# Editing an antibody Fv against a Corkvirinae HNH endonuclease family protein

Target sequence: MDRLEDYLVYDVSSPTGLRWAAHPSRNVRVGDVAMRSMRGGYYSGEFRGKKLRAHRVVYYLVHGVWPTQIDHIDGVRTNNNVLNLRPVSPNENQHNRKARGTQYRRGKWQAKITVGGKVIALGTYPTEADAHAAYLAAKKQHHPTAPERCYDTTRGLATPRETPSSRSEA

Starting Fv, numbered sequentially along each chain: VH: QVQLQQSGAELVKPGASVKLSCKASGYNFTYQSMYWVKQRPGQGLEWIGEILPISDYTNFNEKFKSKATLTVDKSSSTAYMQLSSLTSEDSAVYYCTRLGSKRYWGQGTLVTVSA VL: DIQMTQSPASLSVSVGETVTITCRASENIDKQLAWYQQKQGKSPQLLVYAADNLADGVPSRFSGSGSGTQYSLKINSLQSEDFGSYYCQHYYNPLITFGGGTKLEIK

Predicted starting complex, target first:
């Protein structure tokens, strides 16, 4: 009988938003940060054989509901403060994922953008926020242009330089 | 032990307002949403809305959006629901509840709207 | 809004019989469904959560099942204390809703 509330607590001071409130196994102490693994840019873990994402557990422990999809309001998948979490429809969440332009790999965040079917690397960053800012800067530079209309003598609408700037206000 | 203690029965006149309370103990009230539910005599359960104490975030069943106002007092771990412009349709038992695998419920508050 | 259609609305049965109550959601709720029992004059009590998990202290003659849009509560070998009202409730999105209820009466 798996009851998340008996073993996990929401804690704003935790990097994942979660701490253990009871022992799920011998290797875990009460008060330890829970769900510290990273899968696809999300804090994740296992609970009794089930793979869970930390932000979904945070939302459930606070609200008592289990929506299909939960979005990070600020676009940072590791910010699991419950006030940064909002339920979304599956279609809405899919659009948000496509718009991120960031990927977690080997402890760092890669920014990428697709232009004319070609993937362009924008850099590797220590935080998702930095990678996302780089993506937004590149997206802003790549207004719909007709590459088939570009001439060799025309100054190209090339890949933006490394001027990441956040367009999001607070 | 988690406990939700609700205020006592209310007898009120049409057109008046009433404020119901739900005092919580035995858990971290500040970070747990409180839900409110209506049950008319002999009828089923109807969700009214939710309030999250840390932020005062509320979410309502559209039917109750203009009828109910949800507030909290974090220092006393008490949730409140004010019902306005009462009619006979508002005569019901009102519950506070916390969701989760254990689903704690208050004992209910009977509101009777009578001329 | 997710509509929960619960059936039957009432049922008259004898002690020792087996009862099945059904709940249909208007869309997939991915097993995010609870069952409650309510005795006359009392608050609802949780029987089942996550479609098929018994709450603490609930007798094993109760069982929940289902997935997608179709869910059931089964009571084997009905006891006299099982008479009352039963409700399903989804918690799949923030706009939670209840089924219309099933009144279980002694025949």
């Amino acid at each position: 009988m798996d009851r998340l509330e008996d073993y996990l607590v929401y804690d704003v001071s935790s990097p994942t938003g979660l701490r253990w409130a009871a022992h799920p196994s011998r290797n875990v102490r009460v008060g330890d940060v829970a769900m510290r693994s990273m899968r696809g840019g999300y804090y994740s873990g296992e609970f009794r054989g089930k793979k869970l994402r930390a932000h979904r557990v945070v939302y459930y422990l606070v609200h008592g509901v289990w929506p299909t999809q939960i979005d990070h309001i600020d676009g940072v998948r590791t910010n699991n403060n419950v006030l940064n979490l909002r339920p979304v429809s599956p279609n809405e969440n899919q659009h948000n994922r496509k718009a991120r332009g960031t990927q977690y790999r080997r402890g760092k965040w890669q920014a990428k953008i697709t232009v004319g079917g070609k993937v362009i690397a924008l850099g590797t960053y220590p935080t998702e926020a930095d990678a996302h800012a780089a993506y937004l800067a590149a997206k802003k530079q790549h207004h719909p242009t007709a590459p088939e209309r570009c001439y060799d003598t025309t100054r190209g609408l090339a890949t933006p330089r490394e001027t990441p700037s956040s367009r999001s206000e607070a | 032990q988690v406990q939700l203690q609700q205020s006592g029965a209310e007898l009120v006149k049409p057109g008046a307002s009433v404020k119901l309370s739900c005092k919580a103990s035995g858990y971290n009230f500040t970070y747990q949403s409180m839900y409110w539910v209506k049950q008319r005599p002999g009828q089923g359960l109807e969700w009214i809305g939710e309030i999250l104490p840390i932020s005062d975030y509320t979410n309502f069943n559209e039917k109750f959006k203009s009828k109910a106002t949800l507030t909290v007092d974090k220092s006393s771990s008490t949730a409140y629901m004010q019902l306005s412009s009462l009619t006979s349709e508002d005569s019901a038992v009102y519950y506070c509840t916390r969701l989760g695998s254990k689903r704690y419920w208050g004992q209910g508050t009977l509101v009777t709207v009578s001329a | 809004d997710i509509q929960m259609t619960q059936s039957p609305a009432s049922l008259s049965v004898s002690v020792g019989e087996t009862v099945t109550i059904t709940c249909r959601a208007s869309e997939n709720i991915d097993k995010q469904l609870a069952w409650y029992q309510q005795k006359q004059g009392k608050s609802p009590q949780l029987l089942v959560y996550a479609a098929d998990n018994l709450a603490d202290g609930v007798p094993s003659r109760f069982s929940g099942s289902g997935s997608g849009t179709q869910y059931s509560l089964k009571i084997n070998s009905l006891q006299s204390e099982d008479f009352g009202s039963y409700y399903c409730q989804h918690y799949y999105n923030p706009l939670i809703t209840f089924g219309g209820g099933t009144k279980l009466e002694i025949k």

All structures and binding changes here were computed by a predictive model, not measured.

## Step 1: heavy Leu99Tyr + light Leu54Tyr + light Tyr92Leu

Heavy Leu99 in CDR-H3 rested on target Gly64, light Leu54 grazed target Met1, and light Tyr92 hydrogen-bonded to target Thr68. The substitutions sharply reduced predicted affinity. No reliable pose emerged, so contacts could not explain the drop.

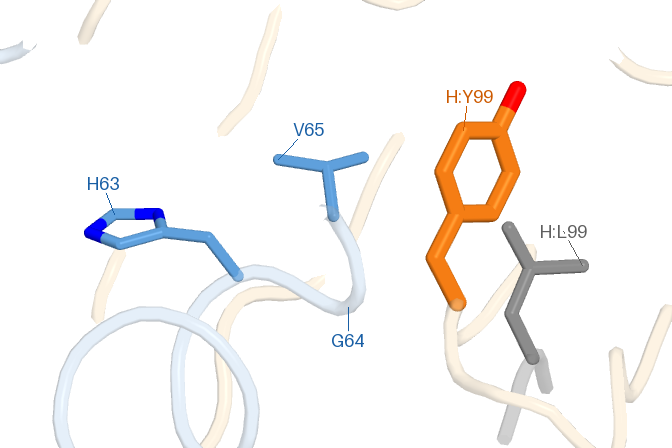
Heavy Leu99Tyr beside target His63, Gly64 and Val65, with the old side chain gray, the new orange and the target blue. These views use one predicted model apiece and draw its polar contacts as dashes; the discussion ignores those that don't recur across predictions.

## Step 2: heavy Leu99Pro + light Tyr92Asn

These edits again replaced the partners of target Gly64 and Thr68. Benchmarked against the parent sequence, the variant ranked higher for predicted binding and succeeded it. Proline covered both target His63 and Gly64, asparagine gave up the hydrogen bond, and light Tyr91 and Ile96 gained packing. A compact, rigid ring may have seated this target loop better, though neither edit was tested alone.

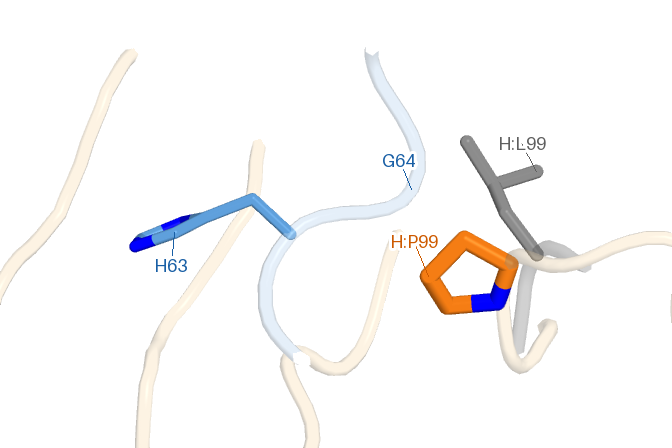
Heavy Leu99Pro with target His63 and Gly64.

## Step 3: heavy Ile54Phe + heavy Ser55Tyr + light Asn92Trp

In CDR-H2, heavy Ile54 skimmed target Leu83 and heavy Ser55 packed against it; light Asn92 brushed target Trp66 through Thr68. The prediction was a large regression from the parent sequence. All three aromatics found contacts, but the pose shifted and heavy Tyr57 left target His63. Their bulk probably displaced a better fit.

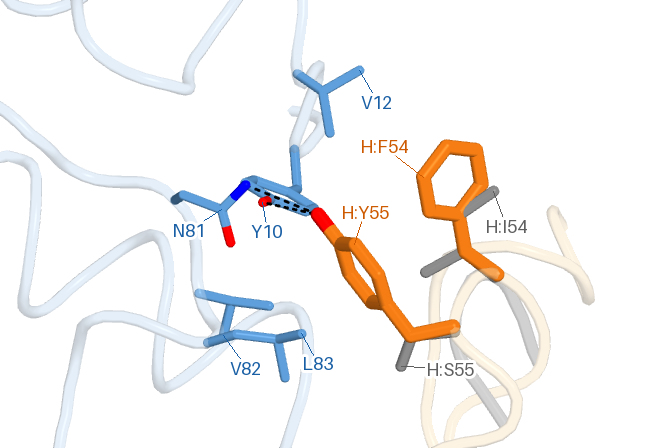
Heavy Ser55Tyr + Ile54Phe with target Tyr10, Val12, Asn81, Val82 and Leu83.

## Step 4: heavy Glu50Phe + heavy Ser101Glu + light Tyr49Lys

Heavy Glu50 hydrogen-bonded to target His63, while heavy Ser101 and light framework Tyr49 lay against target Arg3. Predicted binding worsened greatly. In a shifted pose, phenylalanine touched the histidine without bonding, and lysine brought positive charge near the arginine. Both mismatches plausibly contributed.

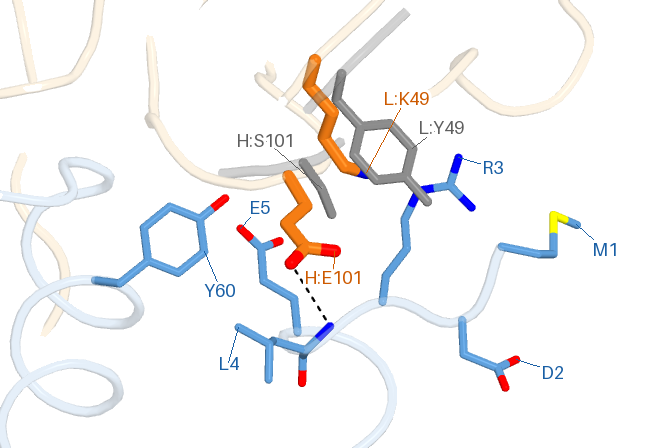
Heavy Ser101Glu + light Tyr49Lys with target Met1 through Glu5 and Tyr60.

## Step 5: heavy Gln32Arg + heavy Asp56Gly + light Ala55Glu

Heavy Gln32 bonded to the backbone of target Leu61 and Val62, heavy Asp56 grazed target Pro164 and Ser165, and light Ala55 in CDR-L2 had no steady partner. The substitutions enhanced predicted affinity and were carried forward. Arginine kept the bond to target Leu61, glycine made no lasting contact, and glutamate formed a salt bridge with target Arg3. That charge pairing was a plausible contributor, though never isolated.

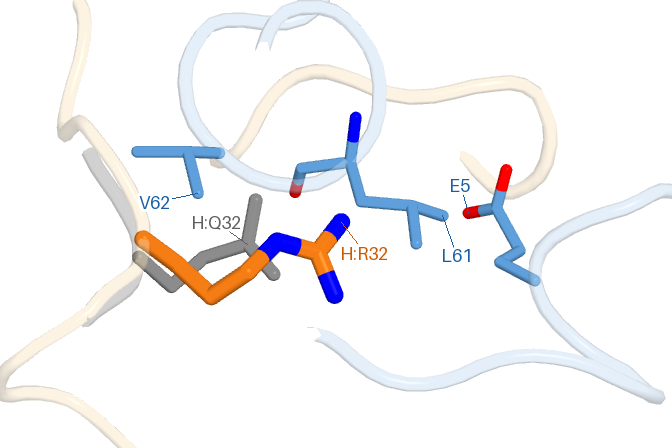
Heavy Gln32Arg with target Glu5, Leu61 and Val62.

## Step 6: heavy Tyr35Ser + heavy Tyr57His + heavy Pro99Tyr

All three original residues contacted target His63, heavy Tyr35 by bonding to its backbone. The variant ranked far below the parent sequence for predicted binding. The smaller replacements lost contact, the new tyrosine packed only against target Gly64, and heavy Glu50 lost its hydrogen bond. Dismantling the histidine's surroundings was the likely cause.

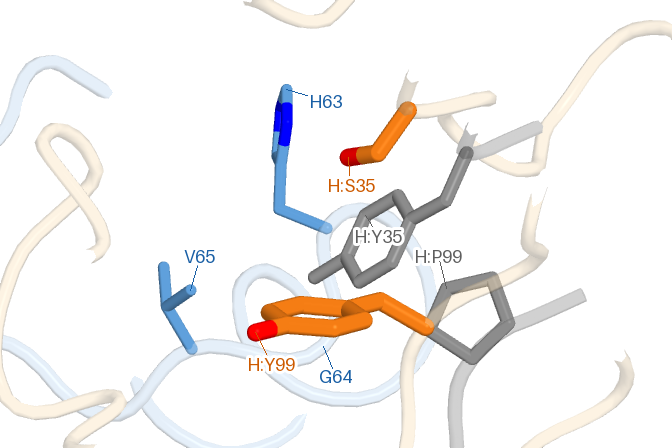
Heavy Pro99Tyr + Tyr35Ser with target His63, Gly64 and Val65.

## Step 7: heavy Pro99Asp + light Glu55Lys

Heavy Pro99 sat against target His63 and Gly64, and light Glu55 paired with target Arg3. Modelled binding fell far behind the parent sequence. Without a trustworthy pose, burial of the aspartate and repulsion of the lysine remained guesses.

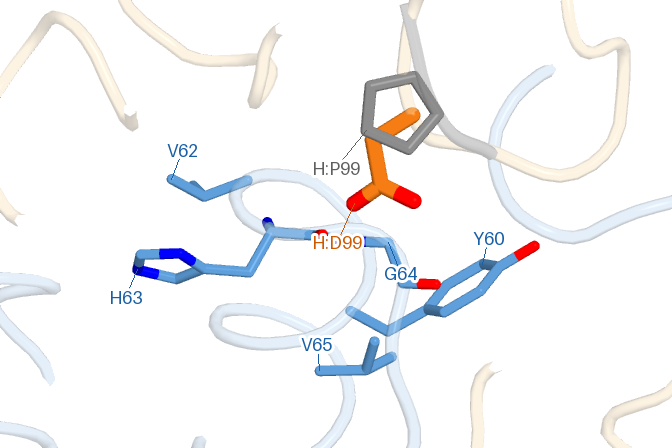
Heavy Pro99Asp, overlaid on the earlier pose, with target Tyr60 and Val62 through Val65.

## Step 8: heavy Tyr31Leu + heavy Ser101Thr + light Pro94Val

Heavy Tyr31 met target Tyr10, light Pro94 met target Pro87, and heavy Ser101 hydrogen-bonded to target Arg3, Glu5 and Tyr60. Predicted binding held about steady, and the parent sequence stayed. Leucine and valine preserved the packing, suggesting that other hydrophobic groups could serve there. Threonine kept only its backbone bond to target Tyr60, with no evident net cost.

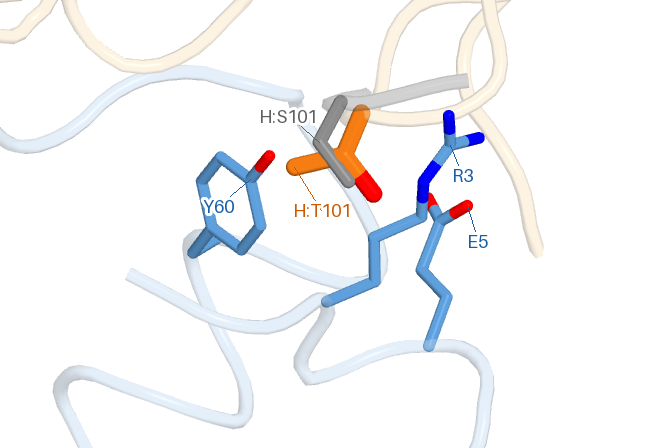
Heavy Ser101Thr with target Arg3, Glu5 and Tyr60.

## Step 9: heavy Arg32Trp + heavy Ser101Asp + light Pro94Leu

Heavy Arg32 bonded to target Leu61, heavy Ser101 to target Glu5, and light Pro94 touched target Pro87. These substitutions greatly reduced expected affinity. Tryptophan offered only packing, aspartate sat near the acidic target Glu5, and leucine moved to target Val65. Repulsion or bulk may have driven the accompanying pose shift, which cost heavy Ser33 and Tyr57 their contacts with target His63.

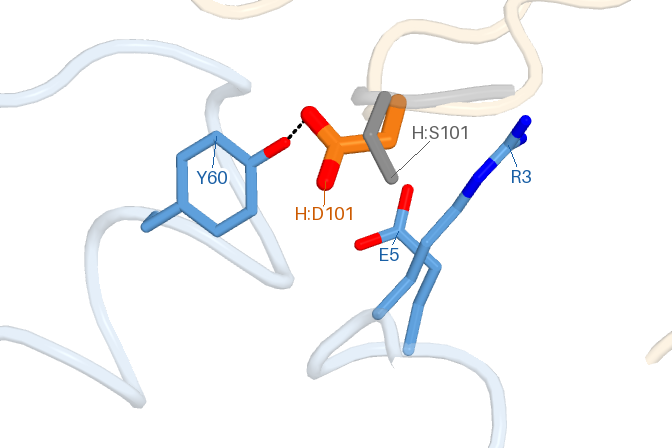
Heavy Ser101Asp with target Arg3, Glu5 and Tyr60.

## Step 10: light Tyr49Phe + light Asn53Tyr

Light Tyr49 hydrogen-bonded to target Met1 and Arg3, and light Asn53 just reached that methionine. The variant ranked about level with the parent sequence for predicted binding and was not kept. Phenylalanine still lay against the arginine, and the new tyrosine packed against the methionine. Either the lost hydroxyl mattered little or the added packing offset it.

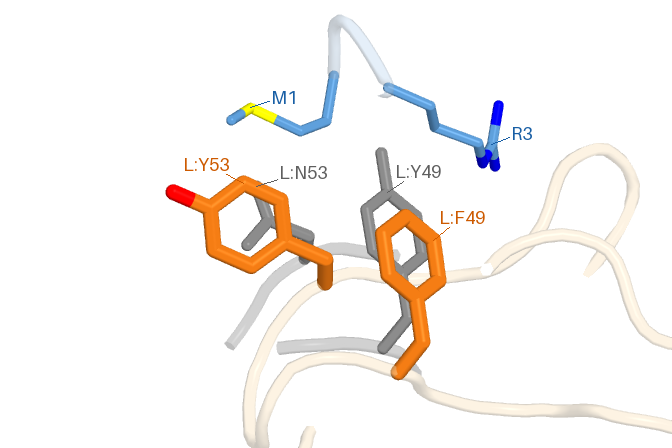
Light Tyr49Phe + Asn53Tyr with target Met1 and Arg3.

## Step 11: heavy Leu52Gln + heavy Ser55Asn

These CDR-H2 residues leaned on target Val62 and Leu83, respectively, both in helices. The computed result was a steep regression, with no dependable pose. Polar amides may have suited this hydrophobic patch poorly.

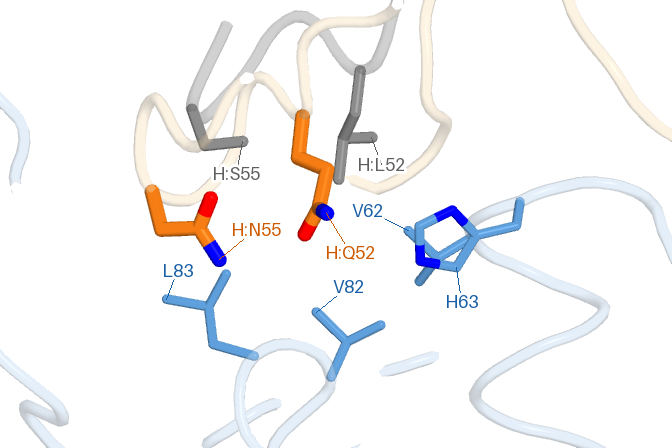
Heavy Leu52Gln + Ser55Asn with target Val62, His63, Val82 and Leu83.

## Step 12: heavy Ser33Thr + heavy Gly100Phe

Heavy Ser33 in CDR-H1 hydrogen-bonded to target Val62 and His63, while heavy Gly100 lightly touched target Glu5, Tyr60 and Gly64. Predicted binding was much worse. Threonine traded the histidine bond for packing, and phenylalanine settled on target Tyr60, which lost its bond to heavy Ser101. Crowding at either small residue could have been responsible.

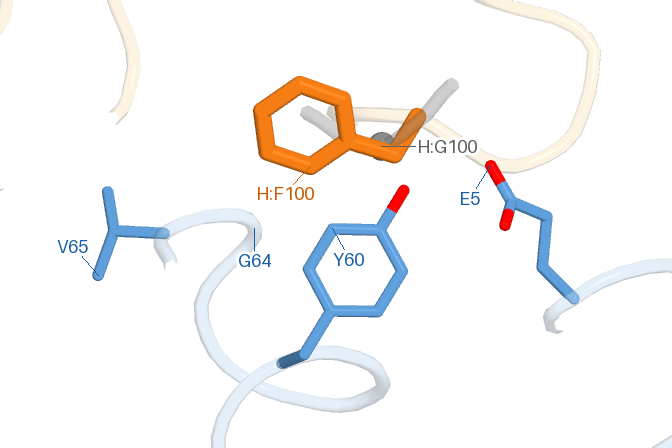
Heavy Gly100Phe with target Glu5, Tyr60, Gly64 and Val65.

## Step 13: heavy Arg32Leu + light Tyr91Lys

Heavy Arg32 bonded to the backbone of target Leu61, and light Tyr91 in CDR-L3 nestled against target Tyr60, Val65 and Trp66. The substitutions reduced predicted affinity. Leucine merely packed against target Val62, and lysine kept only a backbone bond to target Trp66. Losing the arginine's bond and the aromatic packing probably weakened the fit.

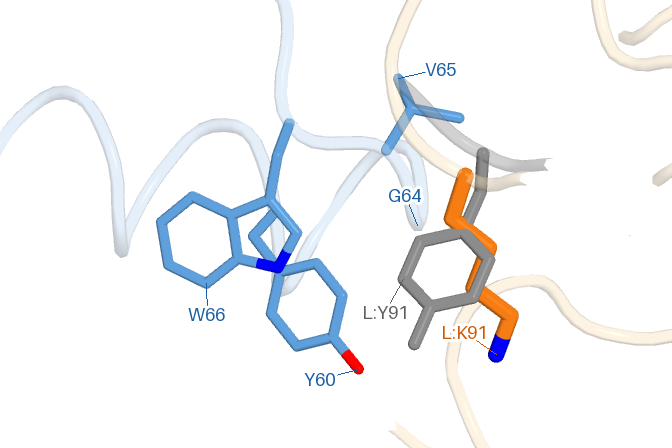
Light Tyr91Lys with target Tyr60, Gly64, Val65 and Trp66.

## Step 14: heavy Arg32Ile + heavy Leu52Ile + light Asn92Met

Heavy Arg32 and Leu52 engaged target Leu61 and Val62, respectively, while light Asn92 skirted target Trp66 through Thr68. Against the parent sequence, the variant ranked lower for predicted binding. Heavy Ile52 packed against target Val62 and His63, but the other replacements made only glancing contact. Hydrogen bonds lost at heavy positions 32, 33 and 102 may have explained the decline.

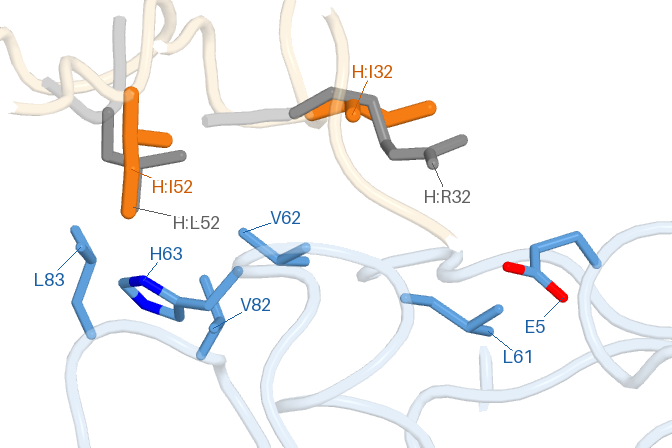
Heavy Leu52Ile + Arg32Ile with target residues including Leu61, Val62, His63 and Leu83.

## Step 15: heavy Tyr31Thr + heavy Glu50Gly + heavy Lys102Pro

Heavy Tyr31 touched target Tyr10, heavy Glu50 bonded to target His63, and heavy Lys102 formed a salt bridge with target Asp6. The prediction showed a major regression from the parent sequence. All those interactions vanished and the pose moved, probably because the shorter, uncharged replacements could not reach or pair with the old partners.

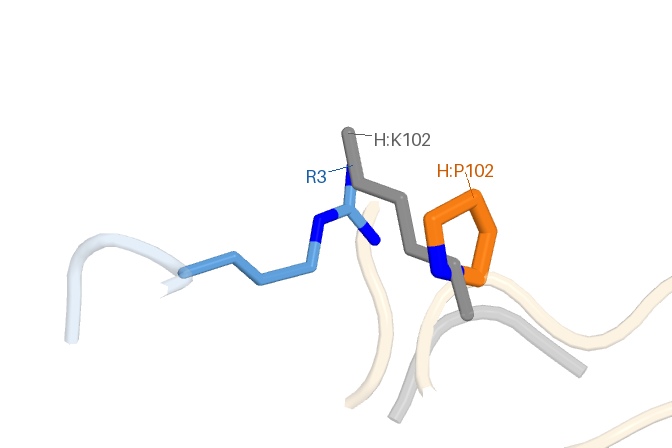
Heavy Lys102Pro with target Arg3.

## What the predictions favored

The best design came from step 5 and ranked far above the start for predicted binding. It carried heavy Gln32Arg + Asp56Gly + Leu99Pro and light Ala55Glu + Tyr92Asn.

Final sequence: VH: QVQLQQSGAELVKPGASVKLSCKASGYNFTYRSMYWVKQRPGQGLEWIGEILPISGYTNFNEKFKSKATLTVDKSSSTAYMQLSSLTSEDSAVYYCTRPGSKRYWGQGTLVTVSA VL: DIQMTQSPASLSVSVGETVTITCRASENIDKQLAWYQQKQGKSPQLLVYAADNLEDGVPSRFSGSGSGTQYSLKINSLQSEDFGSYYCQHYNNPLITFGGGTKLEIK

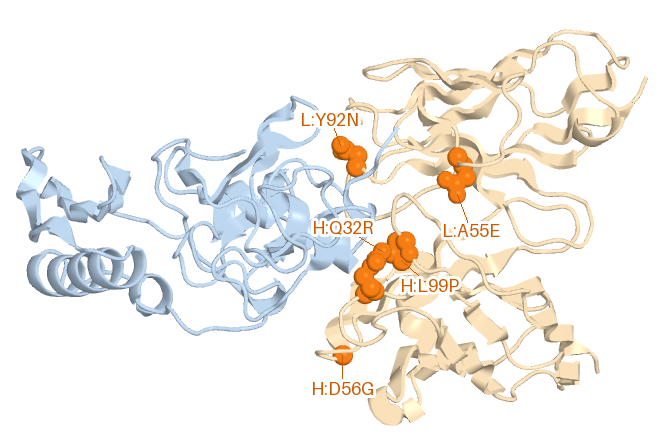
The final complex, with the target pale blue, the binder pale orange and the changed side chains as orange spheres.

Because edits came in groups, preferences at single positions remained inferences. The predictions favored enclosing target His63, with hydrogen bonds from heavy Ser33, Tyr35 and Glu50 and packing from heavy Tyr57 and Pro99. Alongside, they favored a hydrogen-bond donor at heavy 32, leucine at heavy 52 and an aromatic at light 91. Near the target's N-terminus, they favored opposite charges: light Glu55 for target Arg3, and heavy Lys102 for target Asp6.

Hydrophobic replacements appeared tolerable as heavy Leu31, light Phe49 and light Val94. The predictions argued against bulky rings at heavy 54, 55, 99 and 100, amides facing target Val62 and Leu83, like charges beside target Arg3 or Glu5, and edits that stripped target His63 of its partners.